# Fitting a nanobody to a bacterial dTTP/UTP pyrophosphatase

The target is a bacterial dTTP/UTP pyrophosphatase, with this sequence: MKIILASESKRRKDLLEKINLKFDVVNSLFDENSININHKNPEKYCSYLAFKKAEKISEKYQGCLVIGSDTIVYHKNKIIGKPKNKEDAIKQLTILSNSQHIVYTAVHIINKNLKINECFIDSTYVTFNKLNNKDIEYYIDNYQPYDKAGSYGIQDWSSVFVKKIDGCFYNVVGFPLPKFYKLLHKILLKNN

Its site combines a helical surface, including Glu87, Ile90, Lys91, Thr94, Ile95, Asn133, Ile136 and Glu137, with a loop carrying Lys76, Asn77 and Lys78.

The binder is a nanobody that starts as: QWQLVESGGGLVQAGGSLRLSCTASGFTISKYLMGWYRQTAGNEREWVALITKDGDTFYADSVKGRFTISRDNAKNTVYLQMNSLKPEDTAVYYCTAEIDDDDYEYEEYWGQGTPVTVSS

Predicted starting complex, target first:
Amino acid sequence: MKIILASESKRRKDLLEKINLKFDVVNSLFDENSININHKNPEKYCSYLAFKKAEKISEKYQGCLVIGSDTIVYHKNKIIGKPKNKEDAIKQLTILSNSQHIVYTAVHIINKNLKINECFIDSTYVTFNKLNNKDIEYYIDNYQPYDKAGSYGIQDWSSVFVKKIDGCFYNVVGFPLPKFYKLLHKILLKNN
Amino acid sequence: QWQLVESGGGLVQAGGSLRLSCTASGFTISKYLMGWYRQTAGNEREWVALITKDGDTFYADSVKGRFTISRDNAKNTVYLQMNSLKPEDTAVYYCTAEIDDDDYEYEEYWGQGTPVTVSS
Repeated sequence: MKIILASESKRRKDLLEKINLKFDVVNSLFDENSININHKNPEKYCSYLAFKKAEKISEKYQGCLVIGSDTIVYHKNKIIGKPKNKEDAIKQLTILSNSQHIVYTAVHIINKNLKINECFIDSTYVTFNKLNNKDIEYYIDNYQPYDKAGSYGIQDWSSVFVKKIDGCFYNVVGFPLPKFYKLLHKILLKNN
Repeated sequence: QWQLVESGGGLVQAGGSLRLSCTASGFTISKYLMGWYRQTAGNEREWVALITKDGDTFYADSVKGRFTISRDNAKNTVYLQMNSLKPEDTAVYYCTAEIDDDDYEYEEYWGQGTPVTVSS
């Protein structure tokens, strides 16, 4: 069964390659900006985006197993997006400082011909140390985290910000490999 | 009702100093991100300084070493001490407070602004 990742994320491609999955990468053809952020229900919002990323590609490639995914940072009833500029990045890191936030990743798996429509969401609690202003400025100036929700990437220098992770590390990177692997094997066994 | 009232603006010669004040009512400033912005005619508002809940301070590159943000929690007031003023610092200065509670919506409050003119 041919597997397609409906994502442009290099991190997700690299993560799936870590488990020796053979797959093709296709642009999801979905404009994420067409959906309003739902701060009240972050899991529903994240799951809906994962579905929409897989949906159109699954109609086009009905014999393939199509994977869509979305990752968000959630703190004190707010989905924290990508920072607009340095000031916004400072504000985001200050808010996350000495505090716990949640990283959600939703995964949606569709095969139209086999009538497969499976989804799950994974959550990881990330606790930051208290961040000093010099480290915040150093990180932003040298790593320019403007493409990352919450103004950090867990795999770079920002690792020194992290006090504790409770849950899946790979979920925080961008794809929850352990839960995905279990579901994928179940799907492949049932349909082989 | 949340209010922010700036004061202390005026006319000053280049190289001079001014201290801006921002008094808050309806909330306790030490629980929020407080900041200063400025705006010149025909331009977008420019960030100047920020003070966090824990008292950490950040500055725009254009004012580092010349401006100091501080607060007096007993007076519920945020200050901007502006030293070594330049004509380029001429602007309307705004105080801001940013809400970080359990509500679903991010809100940003602004004062009315206090004009500062630095003559050469």

All structures and binding outcomes here are computed, and none has been checked by experiment. Residues are numbered sequentially along each chain, without an antibody numbering scheme. Each round mutates the template, meaning the best design so far.

## CDR2 and the CDR3 loop

Do histidine in place of the binder's Thr52, tyrosine in place of Asp54, asparagine in place of Phe58 and tryptophan in place of Asp103 disrupt association? Yes, predicted association suffers. In the template, Phe58 lies against the target's Ile90, Asn133, Ile136 and Glu137, Thr52 touches target Thr94, and Asp54 forms a salt bridge with target Lys130. The variant has no reliable pose, and no single mutation can be blamed.

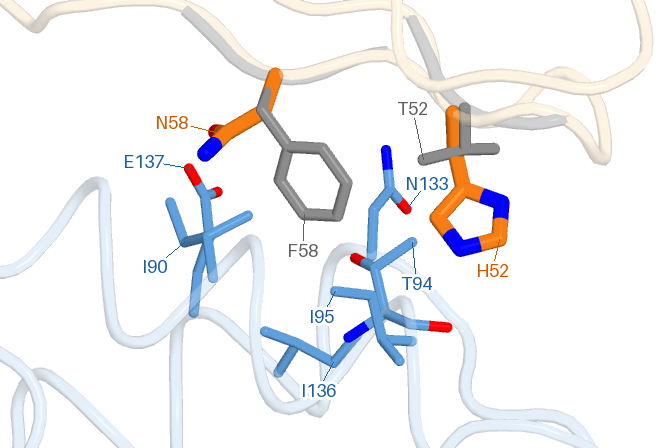
Asparagine in place of Phe58 and histidine in place of Thr52, overlaid on the earlier pose, with old side chains gray, new ones orange and target residues such as Ile90 and Thr94 blue. Only one of the repeated predictions is pictured each time, with dashes for its possible hydrogen bonds; a bond that most other predictions lack is treated as absent in the text.

Compared with the template, does binding improve with alanine in place of Leu33 and aspartate in place of Tyr104? No, predicted binding declines. Leu33 rests on the target's Lys91, Thr94 and Ile95, and Tyr104 on its Lys40 and Asn77. Smaller side chains may give up that packing, though the variant cannot be placed with confidence.

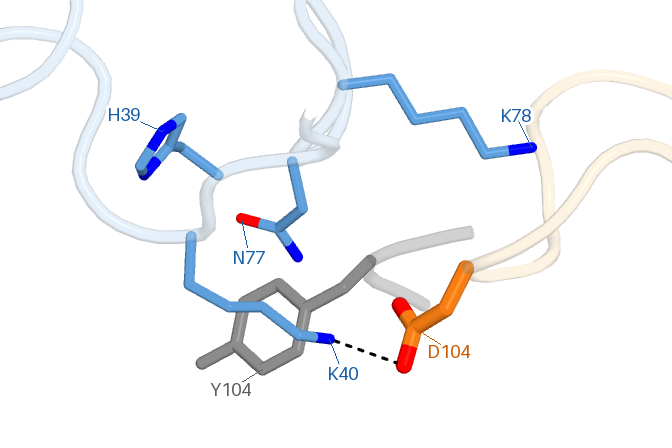
Aspartate in place of Tyr104, near target Lys40 and Asn77.

Gain, loss or no change from leucine in place of Phe58 and phenylalanine in place of Tyr104? A large predicted loss. Both mutations look mild, yet no dependable pose emerges. Leucine may fit the target's Ile90 and Ile136 less well than a flat ring, or the missing hydroxyl at 104 may matter.

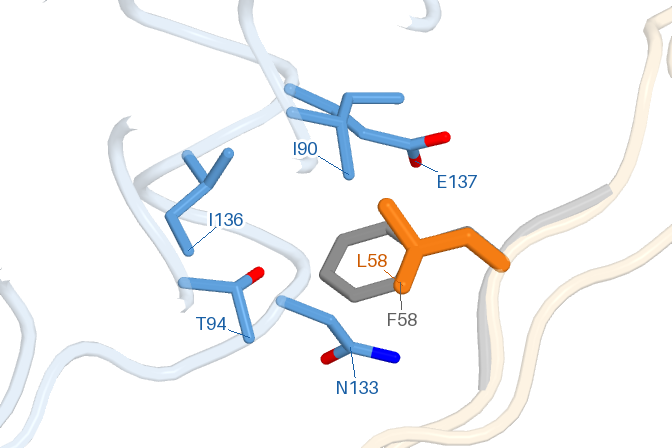
Leucine in place of Phe58, overlaid on the earlier pose beside target Ile90 and Ile136.

Do asparagine in place of Phe58 and glutamate in place of Tyr104 disrupt association? Yes, modelled association weakens. Aromatic rings that lean on the target give way to polar groups, probably poor substitutes for their surface, but the new contacts are uncertain.

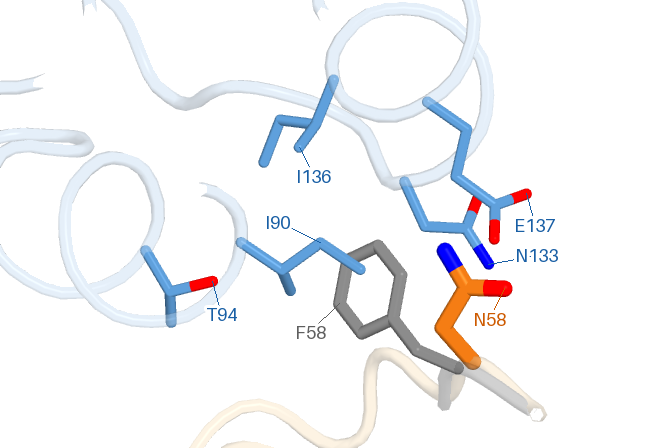
Asparagine in place of Phe58, overlaid on the earlier pose beside target Ile90, Asn133 and Ile136.

Is binding better than the template's with glutamine in place of Thr52 and tryptophan in place of Tyr106? No, it is predicted to fall. Thr52 meets the target's Thr94, and Tyr106 its Lys78. The larger replacements might crowd these spots, although there is no trustworthy pose to show it. The starting design remains the template.

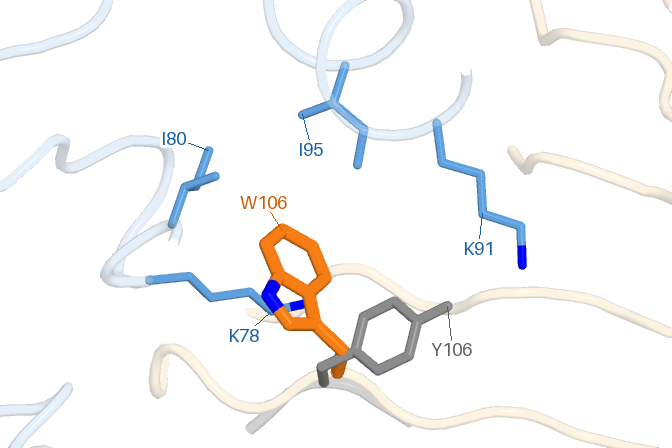
Tryptophan in place of Tyr106, overlaid on the earlier pose near target Lys78, Ile80 and Ile95.

## Around the target's Ile95 and Asn133

Gain, loss or no change from tyrosine in place of the binder's Phe58, leucine in place of Glu98 and aspartate in place of Glu105? A predicted gain, and this becomes the template. Tyr58 keeps the old ring's partners, while Asp105 grazes target Asn77. Glu98 pairs with target Lys91 but sits near the like-charged Glu87; Leu98 instead settles against target Ile95.

Elsewhere, Leu50 reaches target Ile90, and Tyr106 touches target Lys76 and hydrogen-bonds to His75, while Tyr37 loses its bond to target Glu87. Trading a conflicted charge for hydrophobic packing plausibly helps, but the mutations share the credit.

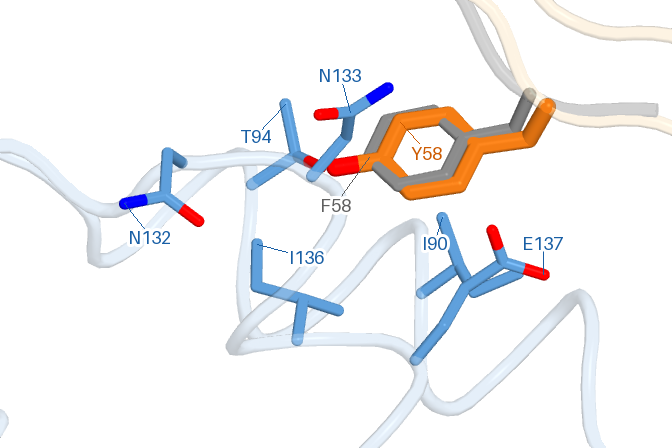
Tyrosine in place of Phe58, among target Ile90, Asn133, Ile136 and Glu137.

Do alanine in place of Thr57 and glutamine in place of Glu107 disrupt association? No, predicted association strengthens, and both are kept. Position 57 loses its backbone hydrogen bond to target Asn133, and 107 has no lasting contact either way. Leu50 gains contact with target Glu87, and Lys53 is no longer close to the like-charged target Lys76, but Asp102 loses a backbone bond to target Asn77. These mixed changes offer no clear explanation.

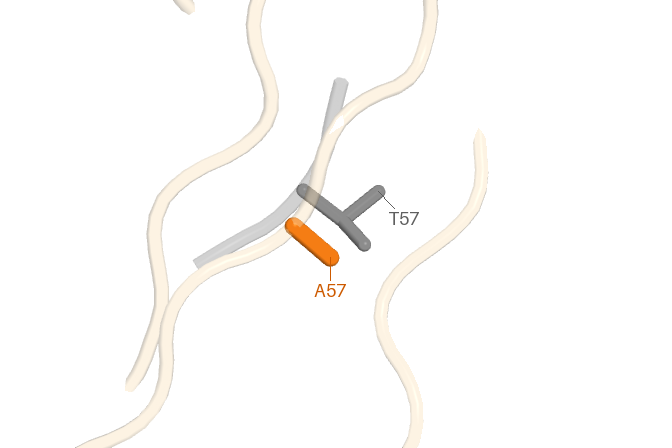
Alanine in place of Thr57, with no target residue near enough to draw.

Does binding improve on the template with alanine in place of Leu98 and leucine in place of Tyr106? No, predicted binding drops sharply. Ala98 no longer reaches the target's Lys91 and Ile95. Leu106 touches both, but gives up the tyrosine's hydrogen bond to target His75 and its packing along Lys76, Lys78 and Ile80. A new salt bridge from Asp105 to target Lys78 apparently cannot compensate.

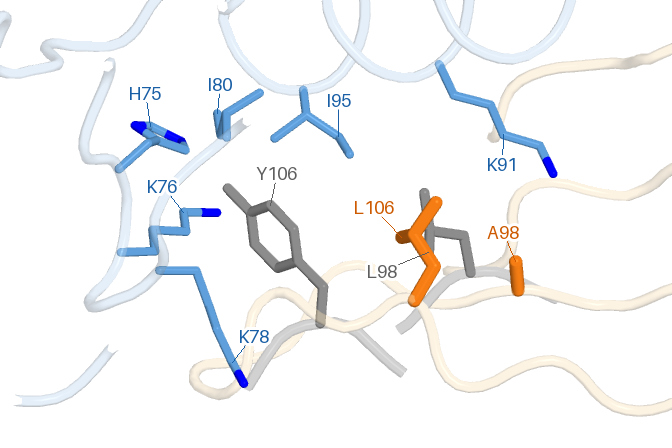
Alanine in place of Leu98 and leucine in place of Tyr106, near target His75, Lys78, Lys91 and Ile95.

## CDR1 and the rim of the interface

Gain, loss or no change from aspartate in place of both Ile29 and Ser30? A computed gain, and the pair carries forward. Neither position holds a contact before or after. Nearby Tyr32 gains a hydrogen bond to target Lys76, while Tyr58, Asp102 and Tyr106 lose some packing. Added negative charge may suit this lysine-rich site from a distance, or may reposition CDR1.

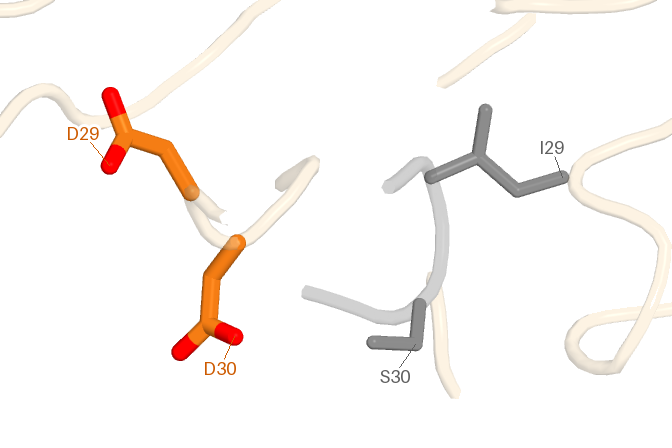
Aspartates in place of Ile29 and Ser30, with the old binder overlaid on the new pose and no target residue near enough to draw.

Is association disrupted by aspartate in place of each of Lys31, Lys53 and Tyr104, plus asparagine in place of Asp56? No, it is predicted to improve, making this the template. Positions 31 and 53 make no steady contact, Asn56 stays against target Asn133, and Asp104 only brushes target Lys76 and Asn77.

Tyr32 picks up target Thr94 and Tyr58 regains target Ile136, though Asp54 loses its salt bridge. A more negative binder again seems helpful. Since aspartate at 104 is tolerated here, its earlier poor showing may owe more to the accompanying alanine at 33.

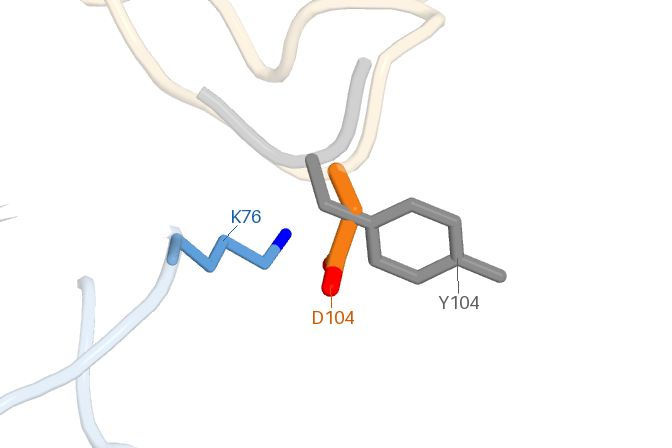
Aspartate in place of Tyr104, beside target Lys76.

## Across the helical face and the lysine loop

Compared with the template, does binding improve with serine in place of Asp30, methionine in place of Tyr58 and glutamate in place of Asp105? No, modelled binding declines. Met58 keeps most of the ring's partners but misses target Ile136. Glu105 touches target Asn77 instead of pairing with Lys78, suggesting that length matters as well as charge. Leu50 also loses target Ile90, and Lys64 its salt bridge to target Glu137.

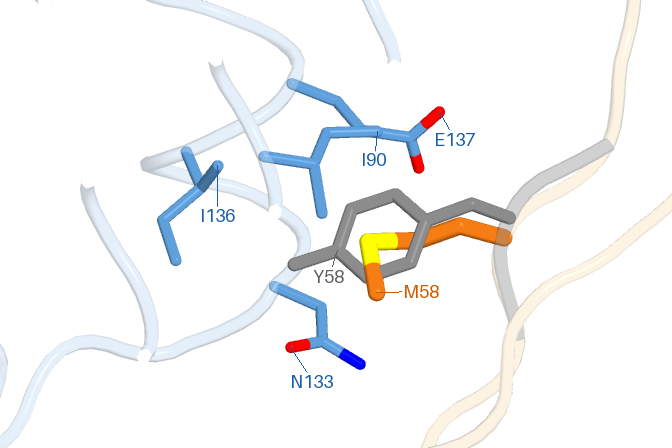
Methionine in place of Tyr58, with target Ile90, Asn133, Ile136 and Glu137.

Gain, loss or no change from glycine in place of Asp54 and aspartate in place of Leu98? A heavy predicted loss. Asp54 only skims target Lys130, whereas Leu98 presses on target Lys91 and Ile95. No reliable pose results, but a carboxylate against that hydrophobic spot is the likelier problem. Negative charge does not seem welcome everywhere.

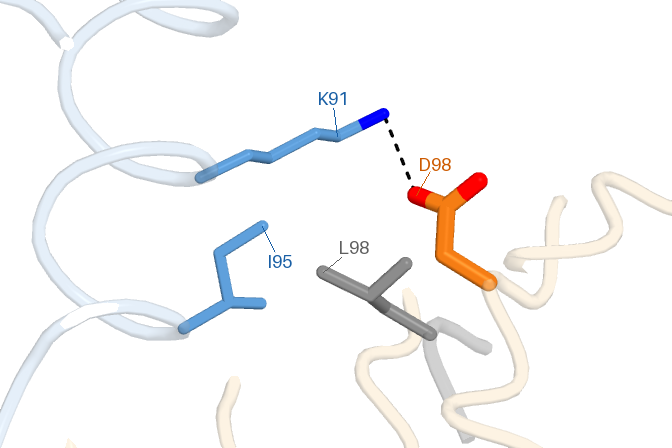
Aspartate in place of Leu98, beside target Lys91 and Ile95.

Do valine in place of Leu50 and methionine in place of Tyr58 disrupt association? Yes, severely, according to the prediction. Both template residues touch the target's Ile90, and Leu50 also meets its Lys91. Shortening one while removing the other's ring may leave Ile90 poorly covered, though the variant's position is uncertain.

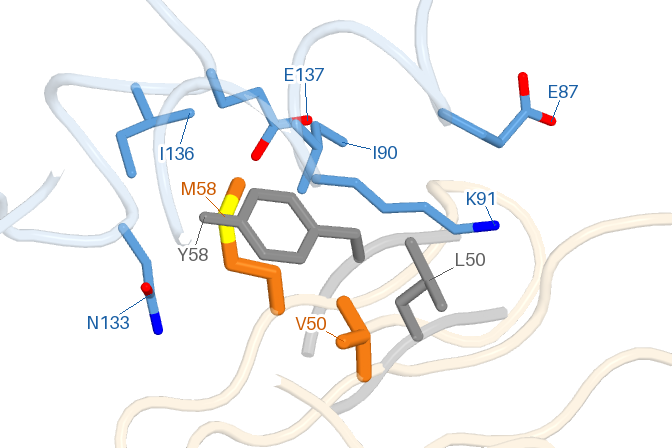
Valine in place of Leu50 and methionine in place of Tyr58, near target Ile90, Lys91 and Ile136.

Does binding improve with methionine in place of both Asn56 and Tyr58, glutamine in place of Asp100 and aspartate in place of Glu108? No, expected binding is far poorer. In the template, Asn56 and Tyr58 meet target Asn133, Asp100 pairs with target Lys76, and Glu108 with target Lys91. Neutralizing one acid and shortening the other could compound the loss of the ring, but no firm pose confirms this.

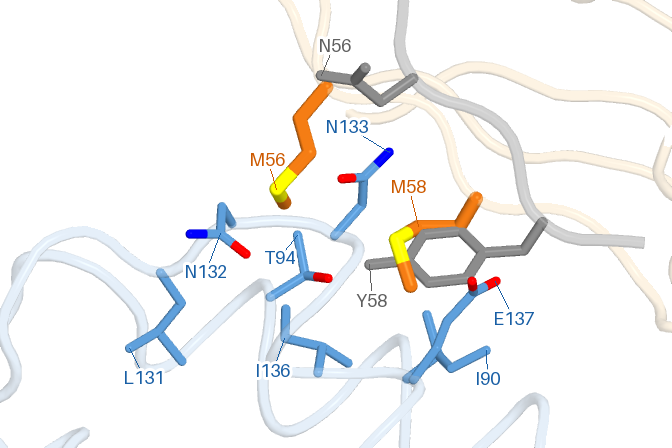
Methionines in place of Asn56 and Tyr58, near target Ile90, Asn133 and Ile136.

Gain, loss or no change from asparagine in place of Leu50, glutamate in place of Asp104, leucine in place of Asp105 and serine in place of Tyr106? A large computed loss. The variant cannot be placed reliably, which leaves several suspects. Asn50 is polar beside target Ile90, Leu105 cannot form the salt bridge to target Lys78, and Ser106 lacks the ring that covers target Lys76, Lys78 and Ile95.

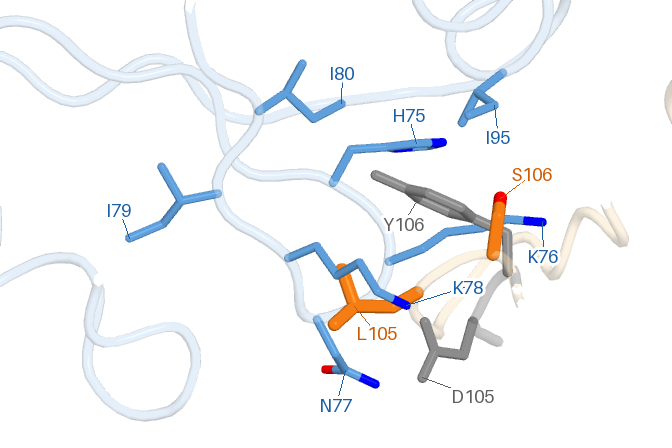
Leucine in place of Asp105 and serine in place of Tyr106, overlaid on the earlier pose near target Lys76, Lys78 and Ile95.

Do leucine in place of Asp29 and phenylalanine in place of Tyr58 disrupt association? Yes, predicted association is much weaker. Phe58 loses contact with target Glu137. Position 29 still has no steady partner, yet Tyr32 loses its hydrogen bond to target Lys76 and its packing against Thr94 and Ile95. Asp54 and Tyr106 regain polar contacts, seemingly too little to compensate. The missing hydroxyl, a shifted CDR1 or both could be responsible.

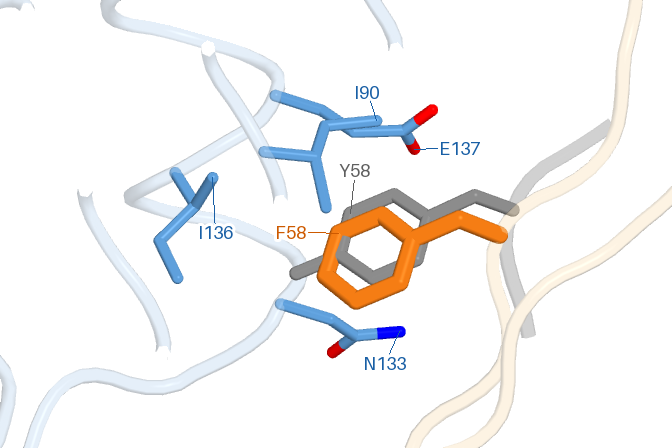
Phenylalanine in place of Tyr58, with target Ile90, Asn133, Ile136 and Glu137.

## The whole interface

The best design is the template from the tenth round, predicted to bind far better than the start and modelled with a confident interface: QWQLVESGGGLVQAGGSLRLSCTASGFTDDDYLMGWYRQTAGNEREWVALITDDGNAYYADSVKGRFTISRDNAKNTVYLQMNSLKPEDTAVYYCTALIDDDDDDYQEYWGQGTPVTVSS

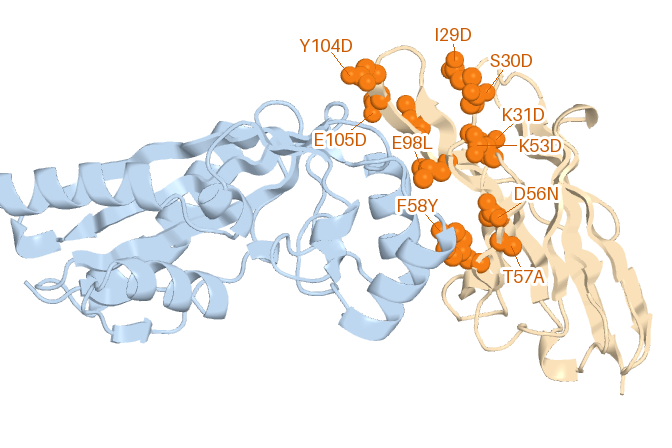
The final complex, with the target pale blue, the binder pale orange and side chains that differ from the start as orange spheres.

The predictions favor a hydrophobic core with an acidic surround. Binder Leu33, Leu50 and Leu98 cover the target helix bearing Ile90, Lys91, Thr94 and Ile95, supported by Tyr37 and Trp47, which are never varied. Tyrosine is the favored residue at 58, spanning target Ile90, Asn133, Ile136 and Glu137, while Tyr32 and Tyr106 link that helix to the lysine loop.

Around this core, binder Asp100, Asp105 and Glu108 pair with target Lys76, Lys78 and Lys91 respectively, and designs with extra aspartates in CDR1 fare well. Because every round combines mutations, each preference remains an inference. On that footing, the predictions favor adding negative charge at the rim, and argue against shrinking the core leucines, making them polar, removing the rings at 58 and 106, or changing the charge or reach of the paired acids.